The target, from the Bacillales preprotein translocase subunit SecA: MVAVHFFENRKLLLSQLRENIPSTGDDLKIKGRKGTVVLVNDIDEKNVHVEVALEKVVKKNLALDNAKKKRR

The starting binder, a nanobody: QLQLVETGGGLVKPGGSLRLSCVVSGFTVSNNIMAWVRQAPGKELEWVSTIFSKYDVDYYEDSVRGRFTISTDNAKNTLYLQMSSLKPEDTAVYYCARVPGGRVGDYSGYDPWGQGTQVTVSS

The two are predicted to dock like this:
Amino acid sequence: MVAVHFFENRKLLLSQLRENIPSTGDDLKIKGRKGTVVLVNDIDEKNVHVEVALEKVVKKNLALDNAKKKRR
Amino acid sequence: QLQLVETGGGLVKPGGSLRLSCVVSGFTVSNNIMAWVRQAPGKELEWVSTIFSKYDVDYYEDSVRGRFTISTDNAKNTLYLQMSSLKPEDTAVYYCARVPGGRVGDYSGYDPWGQGTQVTVSS
């Protein structure tokens, strides 16, 4: 078992204990976002850092919500 | 046949700049993870930078961050490394490569490789 730490743009997204380490080029989905493994960096025998490139979610509602802070 | 050809190396003074080019044929640069890797005299291969232009992401080894910029020109199917504020320790042969798999430090998965271009930083 190896701890795999997933990052987007050097920000930690999540960590998992896994038997299989992701490989560069693998397709994946993290928290509903599709993406690709771009960099796999072995830190030590038990820890791997994985940089992923995730597709951006359509942001229409997020942009509008930022302009409107009040709720009912 | 897959082919990568690096150009743009040369002799430059400390503090100077160079732009390396890697012209690619046989596959599309924008759809692939691409990397620059260097080898200084008497040293092992050292990863420099990785780009995946499909997702507009790039990554750099710590010692070059802020000084080097990896980029692509997708219309010309060409990968670039813009190097600025060059130091003597940047002296190396620079290779471009496609990264279909593998990890930093395990270059057996990189395929294909260019022939390399020499960068020498000396007063």

The site is made mostly of strands. The target's Val38, Leu39 and Ala53 offer a hydrophobic surface, Asp26, Asp42 and Glu51 add negative charge, and loops contribute Arg10, Ser23 and Thr24. Residues are numbered sequentially along each chain, not by an antibody scheme.

Every structure and change in binding here is predicted, not measured. A script makes each mutant from the running best, initially the starting nanobody, which cannot be placed on the target with confidence.

## Mutant 1: Tyr55 and Gly101

Once glutamate is introduced in place of Tyr55 in CDR2, and histidine in place of Gly101 in CDR3, the nanobody is predicted to become a weaker binder. Neither version has a dependable pose, so contacts cannot tell us why. Both edits are dropped.

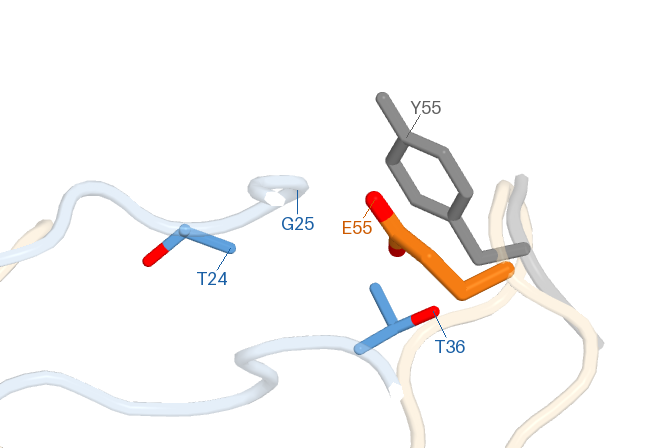
Glutamate (new, orange) in place of Tyr55 (old, gray) near the target's Thr24, Gly25 and Thr36 (blue), with the old binder laid onto the new pose. These views use one predicted model apiece and draw its polar contacts as dashes; the text counts only contacts that most of the models share.

## Mutant 2: Pro100

Arginine in place of Pro100, in CDR3, seems to help predicted binding greatly. The nanobody now has a definite pose, yet the arginine only grazes the target's Thr24. The benefit may come from removing proline, whose ring restricts the backbone and could hold the loop in an unsuitable shape. This becomes the running best.

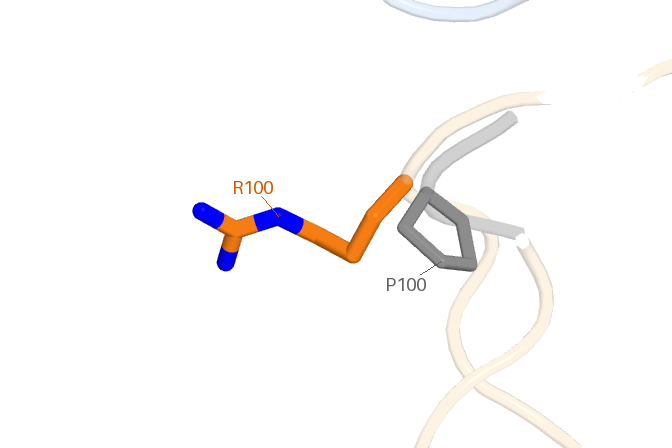
Arginine in place of Pro100, with no target residue near enough to draw.

## Mutant 3: Val57 and Asp58

Compared with the running best, isoleucine in place of Val57 and lysine in place of Asp58, both in CDR2, produce much looser predicted binding. Isoleucine keeps valine's contact with the target's Val38 and adds Ala53. However, the backbone hydrogen bond from position 58 to the target's Arg10 disappears, and the pose shifts. A positive charge near that arginine may be unwelcome, though either edit could be responsible. Neither is kept.

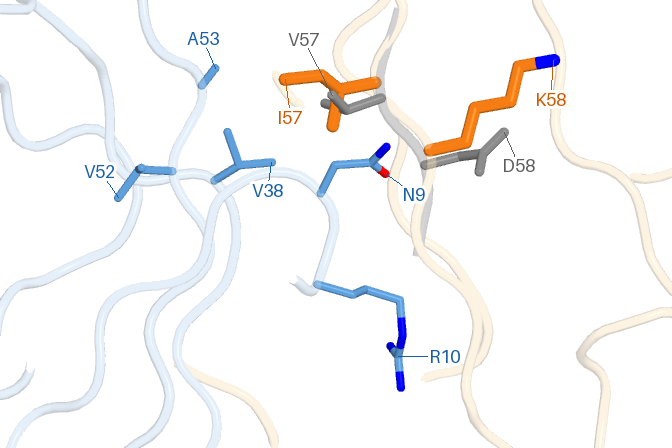
Isoleucine and lysine in place of Val57 and Asp58, with the target's Arg10, Val38 and Ala53.

## Mutant 4: Phe52 and Tyr59

With glutamine in place of Phe52 and lysine in place of Tyr59, the nanobody becomes a far weaker binder in the prediction. Both CDR2 rings were in use: Phe52 lay against the target's Thr36 and Val38, while Tyr59 met its Arg10, Val38 and Leu39 and hydrogen-bonded to its Glu51. The mutant has no reliable pose and is discarded. Flexible polar side chains probably cover this surface poorly.

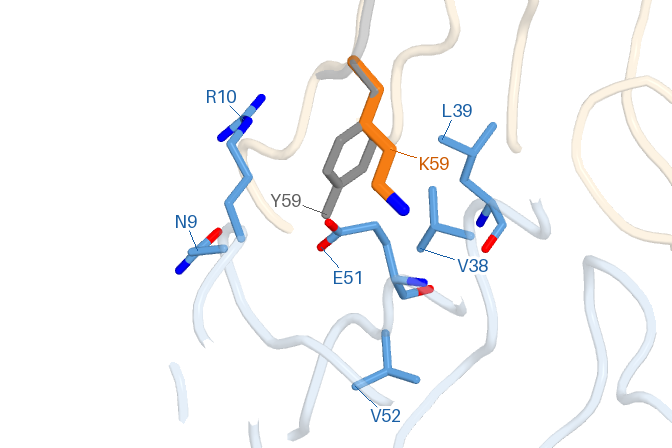
Lysine in place of Tyr59, laid onto the earlier pose, with the target's Arg10, Val38, Leu39 and Glu51.

## Mutant 5: Val104 and Gly109

Threonine in place of both Val104 and Gly109, in CDR3, appears to help modelled binding. Like valine, Thr104 touches the target's Leu39 and pairs backbone to backbone with its Val40. It gives up the target's Asn41, but its hydroxyl adds a hydrogen bond to the Val40 backbone. That bond is a plausible source of the gain, since position 109 makes no lasting contact either way, but the edits are not separated.

Elsewhere, the binder's Thr50 reaches the target's Leu39, Tyr55 reaches the target's Gly35, and Val57 leaves the target's Val38. Both threonines carry forward.

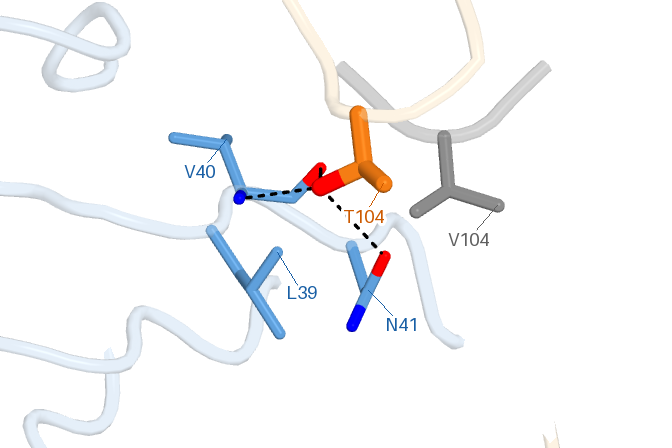
Threonine in place of Val104, with the target's Leu39, Val40 and Asn41.

## Mutant 6: Asp56 and Thr104

Glycine in place of Asp56, in CDR2, and alanine in place of Thr104 give looser computed binding than the running best. Position 56 has no steady partner before or after. Ala104 keeps the backbone pairing with the target's Val40 and touches Asn41, but the hydroxyl bond is gone, and both it and the binder's Thr50 lose the target's Leu39. Those losses may explain the decline. The running best stands.

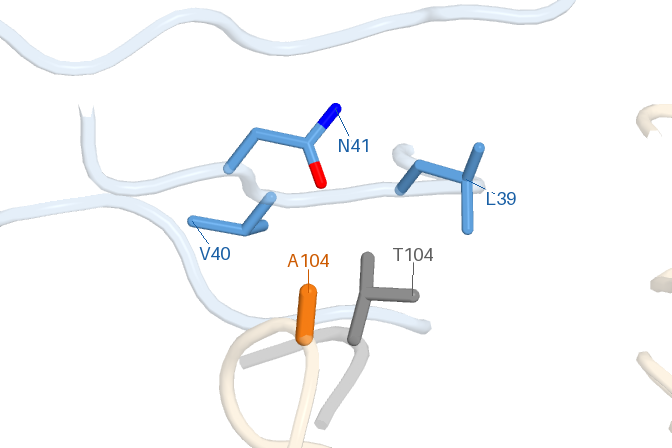
Alanine in place of Thr104, with the target's Leu39, Val40 and Asn41.

## Mutant 7: Tyr59

Once isoleucine is in place of Tyr59, the nanobody is expected to bind far more weakly. Isoleucine touches the same target residues, Val38, Leu39 and Glu51. Around it, though, the binder's Thr50 and Thr104 lose the target's Leu39, while framework Arg65 comes against the target's Arg10. Hydrophobicity alone seems insufficient here, and the broad, flat ring may help seat its neighbours. Tyrosine stays.

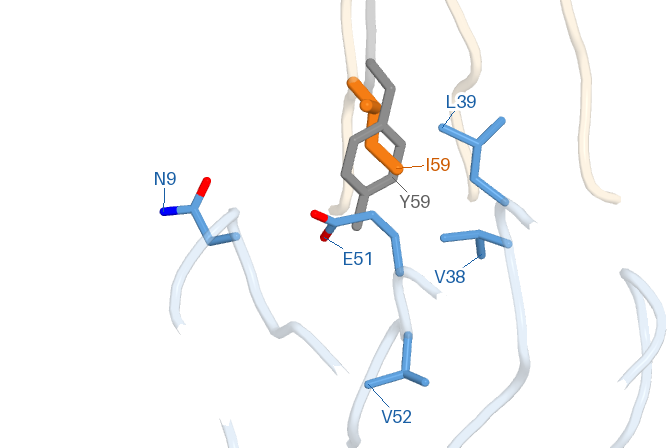
Isoleucine in place of Tyr59, with the target's Val38, Leu39 and Glu51.

## Mutant 8: Tyr59 and Thr104

Lysine in place of Tyr59, together with tryptophan in place of Thr104, seems to hurt predicted binding badly. Both original residues rested on the target's Leu39, and no convincing pose survives their replacement. Charge on a hydrophobic patch and bulk beside a backbone pairing are both plausible causes. The pair is dropped.

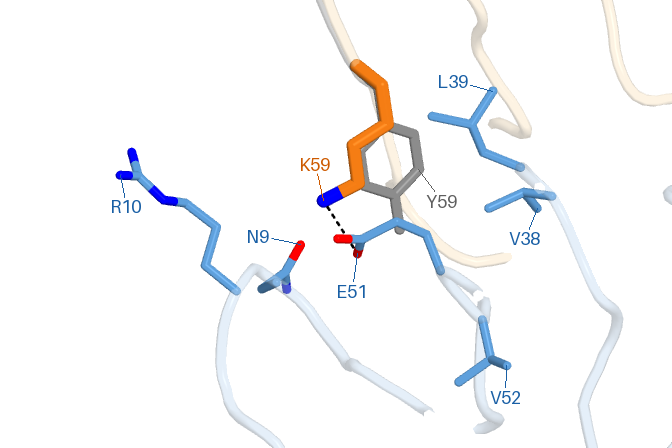
Lysine in place of Tyr59, with the target's Arg10, Val38, Leu39 and Glu51.

## Mutant 9: Phe52 and Asp56

Against the running best, leucine in place of Phe52 and glycine in place of Asp56 produce roughly equivalent predicted binding. Leucine covers the target's Thr36 and Val38 as phenylalanine did, although the binder's Ile33 slips off Val38. A ring therefore looks optional at 52. Position 56 again has no steady contact, and its tolerance of glycine here points toward Ala104 as the problem in mutant 6. Neither edit is adopted.

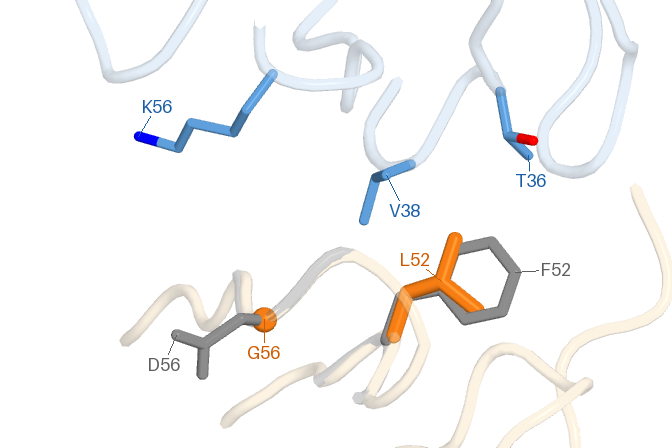
Leucine and glycine in place of Phe52 and Asp56, with the target's Thr36, Val38 and Lys56.

## Mutant 10: Ile33 and Tyr55

With tryptophan in place of Ile33, in CDR1, and methionine in place of Tyr55, the modelled nanobody becomes a much weaker binder. Ile33 sat against the target's Thr24 and Val38, and Tyr55 spread across its Gly35, Ala53, Leu54 and Glu55. The mutant cannot be placed reliably. Tryptophan may crowd the interface, or methionine may be a poor substitute for a flat ring. Both are discarded.

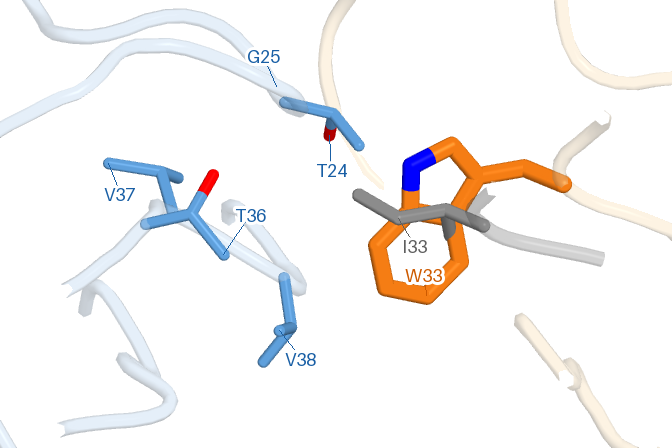
Tryptophan in place of Ile33, with the target's Thr24, Thr36 and Val38.

## Mutant 11: Tyr55 and Gly102

Asparagine in place of Tyr55 and threonine in place of Gly102 look very damaging to computed binding. Gly102, in CDR3, used its backbone to hydrogen-bond to the target's Ser23 and Thr24, a close approach that a branched side chain might disturb. Asparagine also offers much less surface than tyrosine. With the pose now uncertain, these remain guesses, and the running best is unchanged.

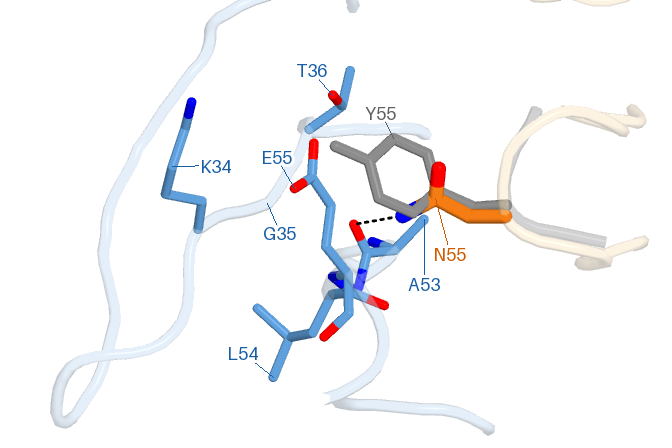
Asparagine in place of Tyr55, with the target's Gly35, Ala53, Leu54 and Glu55.

## Mutant 12: Thr104

Phenylalanine in place of Thr104 produces far looser predicted binding than the running best. The backbone still pairs with the target's Val40, but the hydroxyl bond is lost and contact moves from the target's Leu39 to Asn41. The binder's Ile33 and Phe52 also lose the target's Thr24 and Val38, respectively. This single edit suggests that the position suits a small hydrogen-bonding side chain, and threonine remains.

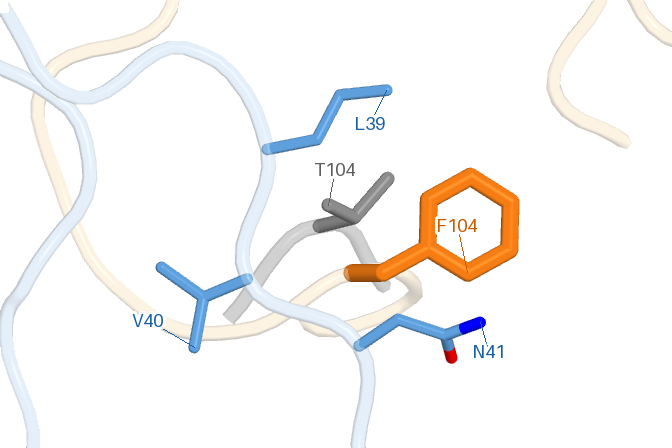
Phenylalanine in place of Thr104, with the target's Leu39, Val40 and Asn41.

## Mutant 13: Arg100 and Gly101

Once glycine is introduced in place of Arg100, and arginine in place of Gly101, the nanobody is predicted to become a tighter binder. The old pair only brushed the target's loop at Ser23 and Thr24. Moved one place along, the arginine forms a salt bridge with the target's Asp26, while the backbone of Gly100 hydrogen-bonds to the target's Thr24. These gains apparently outweigh the binder's Ile33 losing touch with that threonine. This is the new running best.

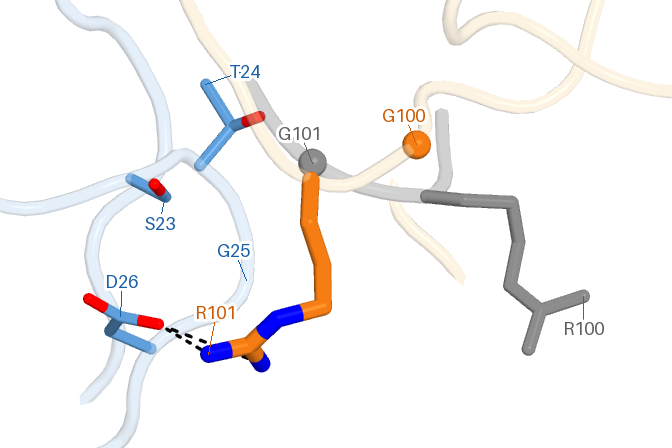
Glycine and arginine in place of Arg100 and Gly101, with the target's Ser23, Thr24 and Asp26.

## Mutant 14: Gly102

Leucine in place of Gly102 seems to hurt modelled binding severely. The backbone hydrogen bonds to the target's Thr24 persist, so the contacts do not explain the result. Perhaps the loop needs a bend that glycine adopts more easily than other residues. Glycine is retained.

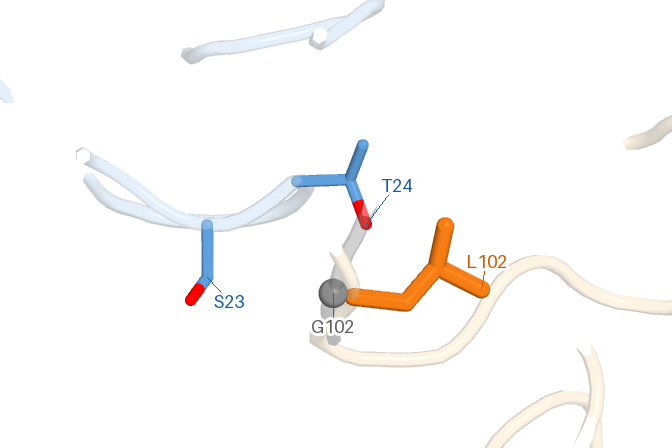
Leucine in place of Gly102, with the target's Ser23 and Thr24.

## Mutant 15: Arg101

Relative to the running best, tyrosine in place of Arg101 gives much looser computed binding. The ring leans on the target's Ser23, but a neutral side chain cannot replace the salt bridge to its Asp26. This supports the idea that the charge pair matters, and arginine stays.

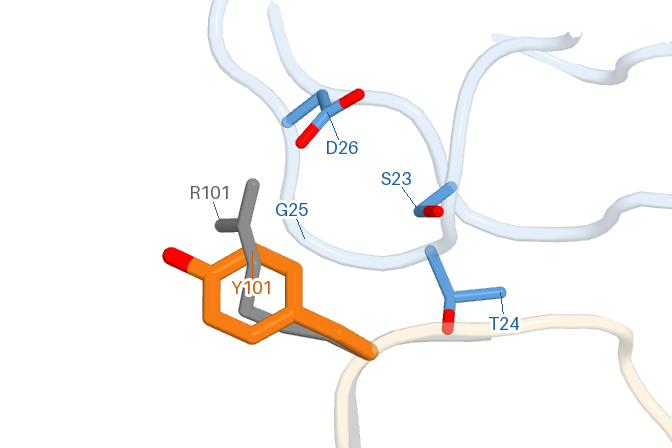
Tyrosine in place of Arg101, with the target's Ser23, Thr24 and Asp26.

## Mutant 16: Tyr55 and Thr104

With lysine in place of Tyr55 and valine in place of Thr104, the nanobody is expected to be a far weaker binder. Valine has threonine's shape but lacks the hydroxyl that bonded to the target's Val40, and lysine removes the ring from its Gly35 and Ala53. No trustworthy pose emerges. Since mutant 2 had a pose with Val104, lysine is the likelier cause of that loss. Neither edit is kept.

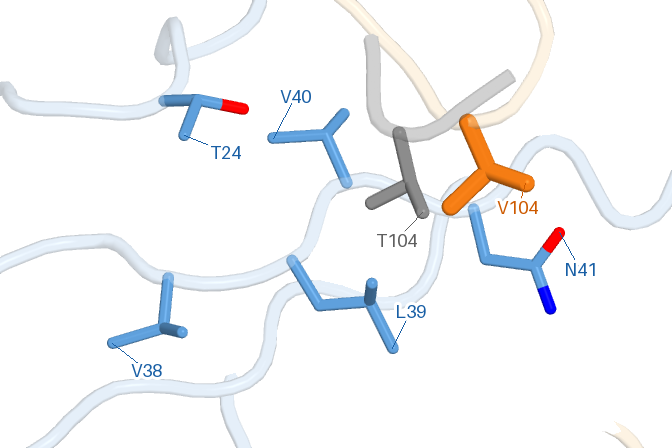
Valine in place of Thr104, with the target's Leu39, Val40 and Asn41.

## Mutant 17: Tyr55 and Gly102

Histidine in place of Tyr55 and serine in place of Gly102 appear to harm predicted binding greatly. The smaller ring keeps the target's Ala53 but loses its Gly35, Leu54 and Glu55, while the histidine backbone bonds to the target's Lys56. Serine preserves the backbone bonds to the target's Thr24 and adds one from its side chain. The new bonds seemingly cannot make up for reduced packing, the loss of glycine, or both. The mutant is set aside.

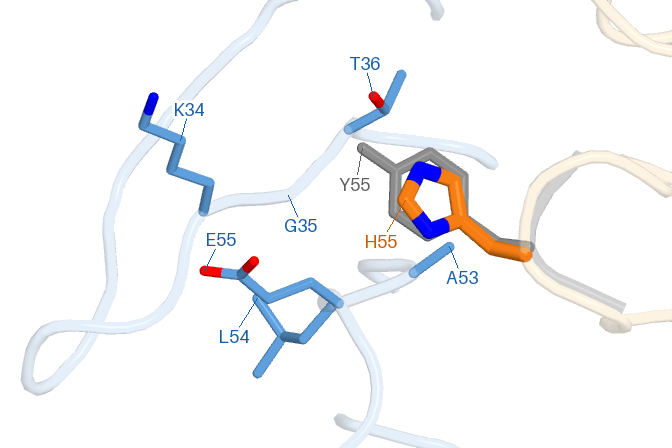
Histidine in place of Tyr55, with the target's Gly35, Ala53, Leu54 and Glu55.

## Mutant 18: Tyr55 and Val99

Arginine in place of Tyr55 and threonine in place of Val99, in CDR3, produce far looser modelled binding than the running best. Arginine still touches the target's Gly35 and Ala53, and hydrogen-bonds to Thr36 and the Ala53 backbone, but it leaves Leu54 and Glu55. Thr99 loses valine's contact with the target's Thr24. Lost packing at either position could account for the outcome, and both edits are dropped.

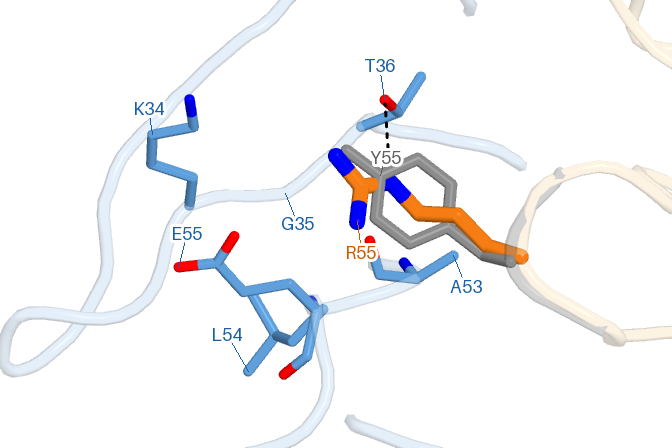
Arginine in place of Tyr55, with the target's Gly35, Thr36 and Ala53.

## Mutant 19: Thr104 and Asp106

Once alanine is in place of Thr104 and tyrosine in place of Asp106, in CDR3, predicted binding becomes much weaker. Alanine retains only the backbone pairing with the target's Val40. Position 106 has no persistent contact in either form, and a new salt bridge from the binder's Asp62 to the target's Arg10 does not compensate. The decline is larger than with the same alanine in mutant 6, so tyrosine may contribute, though the running best has also changed since then. Neither edit carries forward.

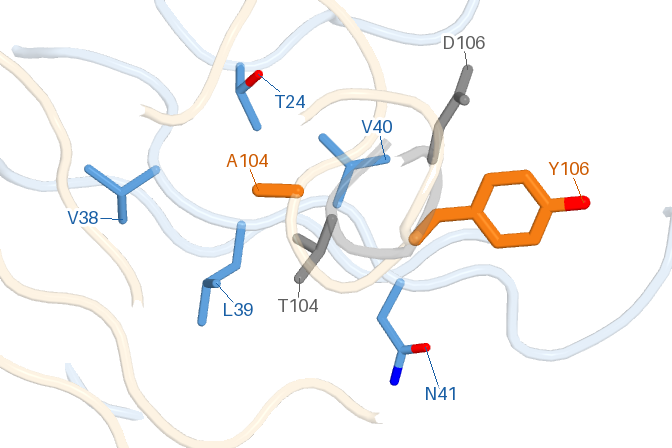
Alanine and tyrosine in place of Thr104 and Asp106, with the target's Leu39, Val40 and Asn41.

## The resulting design

The best design overall is mutant 13, with Gly100, Arg101, Thr104 and Thr109 as its differences from the start. It is predicted to bind far better than the starting nanobody, and its interface is modelled with confidence.

Its sequence: QLQLVETGGGLVKPGGSLRLSCVVSGFTVSNNIMAWVRQAPGKELEWVSTIFSKYDVDYYEDSVRGRFTISTDNAKNTLYLQMSSLKPEDTAVYYCARVGRGRTGDYSTYDPWGQGTQVTVSS

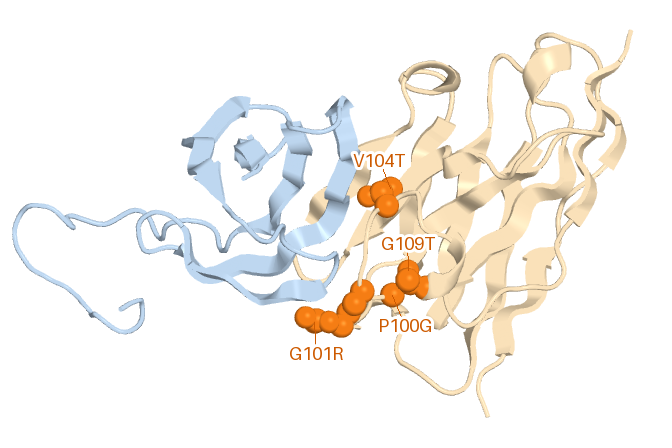
The final complex, with the target pale blue, the binder pale orange and the side chains that differ from the start as orange spheres.

## What this target wants

The predictions favor a CDR3 that meets the target's backbone and complements its acidic side chains. The binder's Gly100 and Gly102 hydrogen-bond to the target's Thr24, with Val99 packed alongside, while Arg101 and Arg103 pair with the target's Asp26 and Asp42. At binder position 104, threonine does best among the residues tried, probably because it can both touch the target's Leu39 and offer a hydroxyl to the Val40 backbone.

They also favor broad hydrophobic cover for the strands. The binder's Tyr59 lies over the target's Val38, Leu39 and Glu51, with help on that patch from binder residues Ile33, Trp47, Thr50 and Phe52, where leucine also seems acceptable. The binder's Tyr55 spans the target's Gly35 and Ala53 through Glu55. It looks worth keeping, although every replacement came with a second edit.

In the binder, the predictions argue against proline at 100, a side chain at 102, bulk or a missing hydroxyl at 104, and giving up the charge at 101 or the ring at 59. An extra hydrogen bond or salt bridge elsewhere does not appear to repay the loss of these features.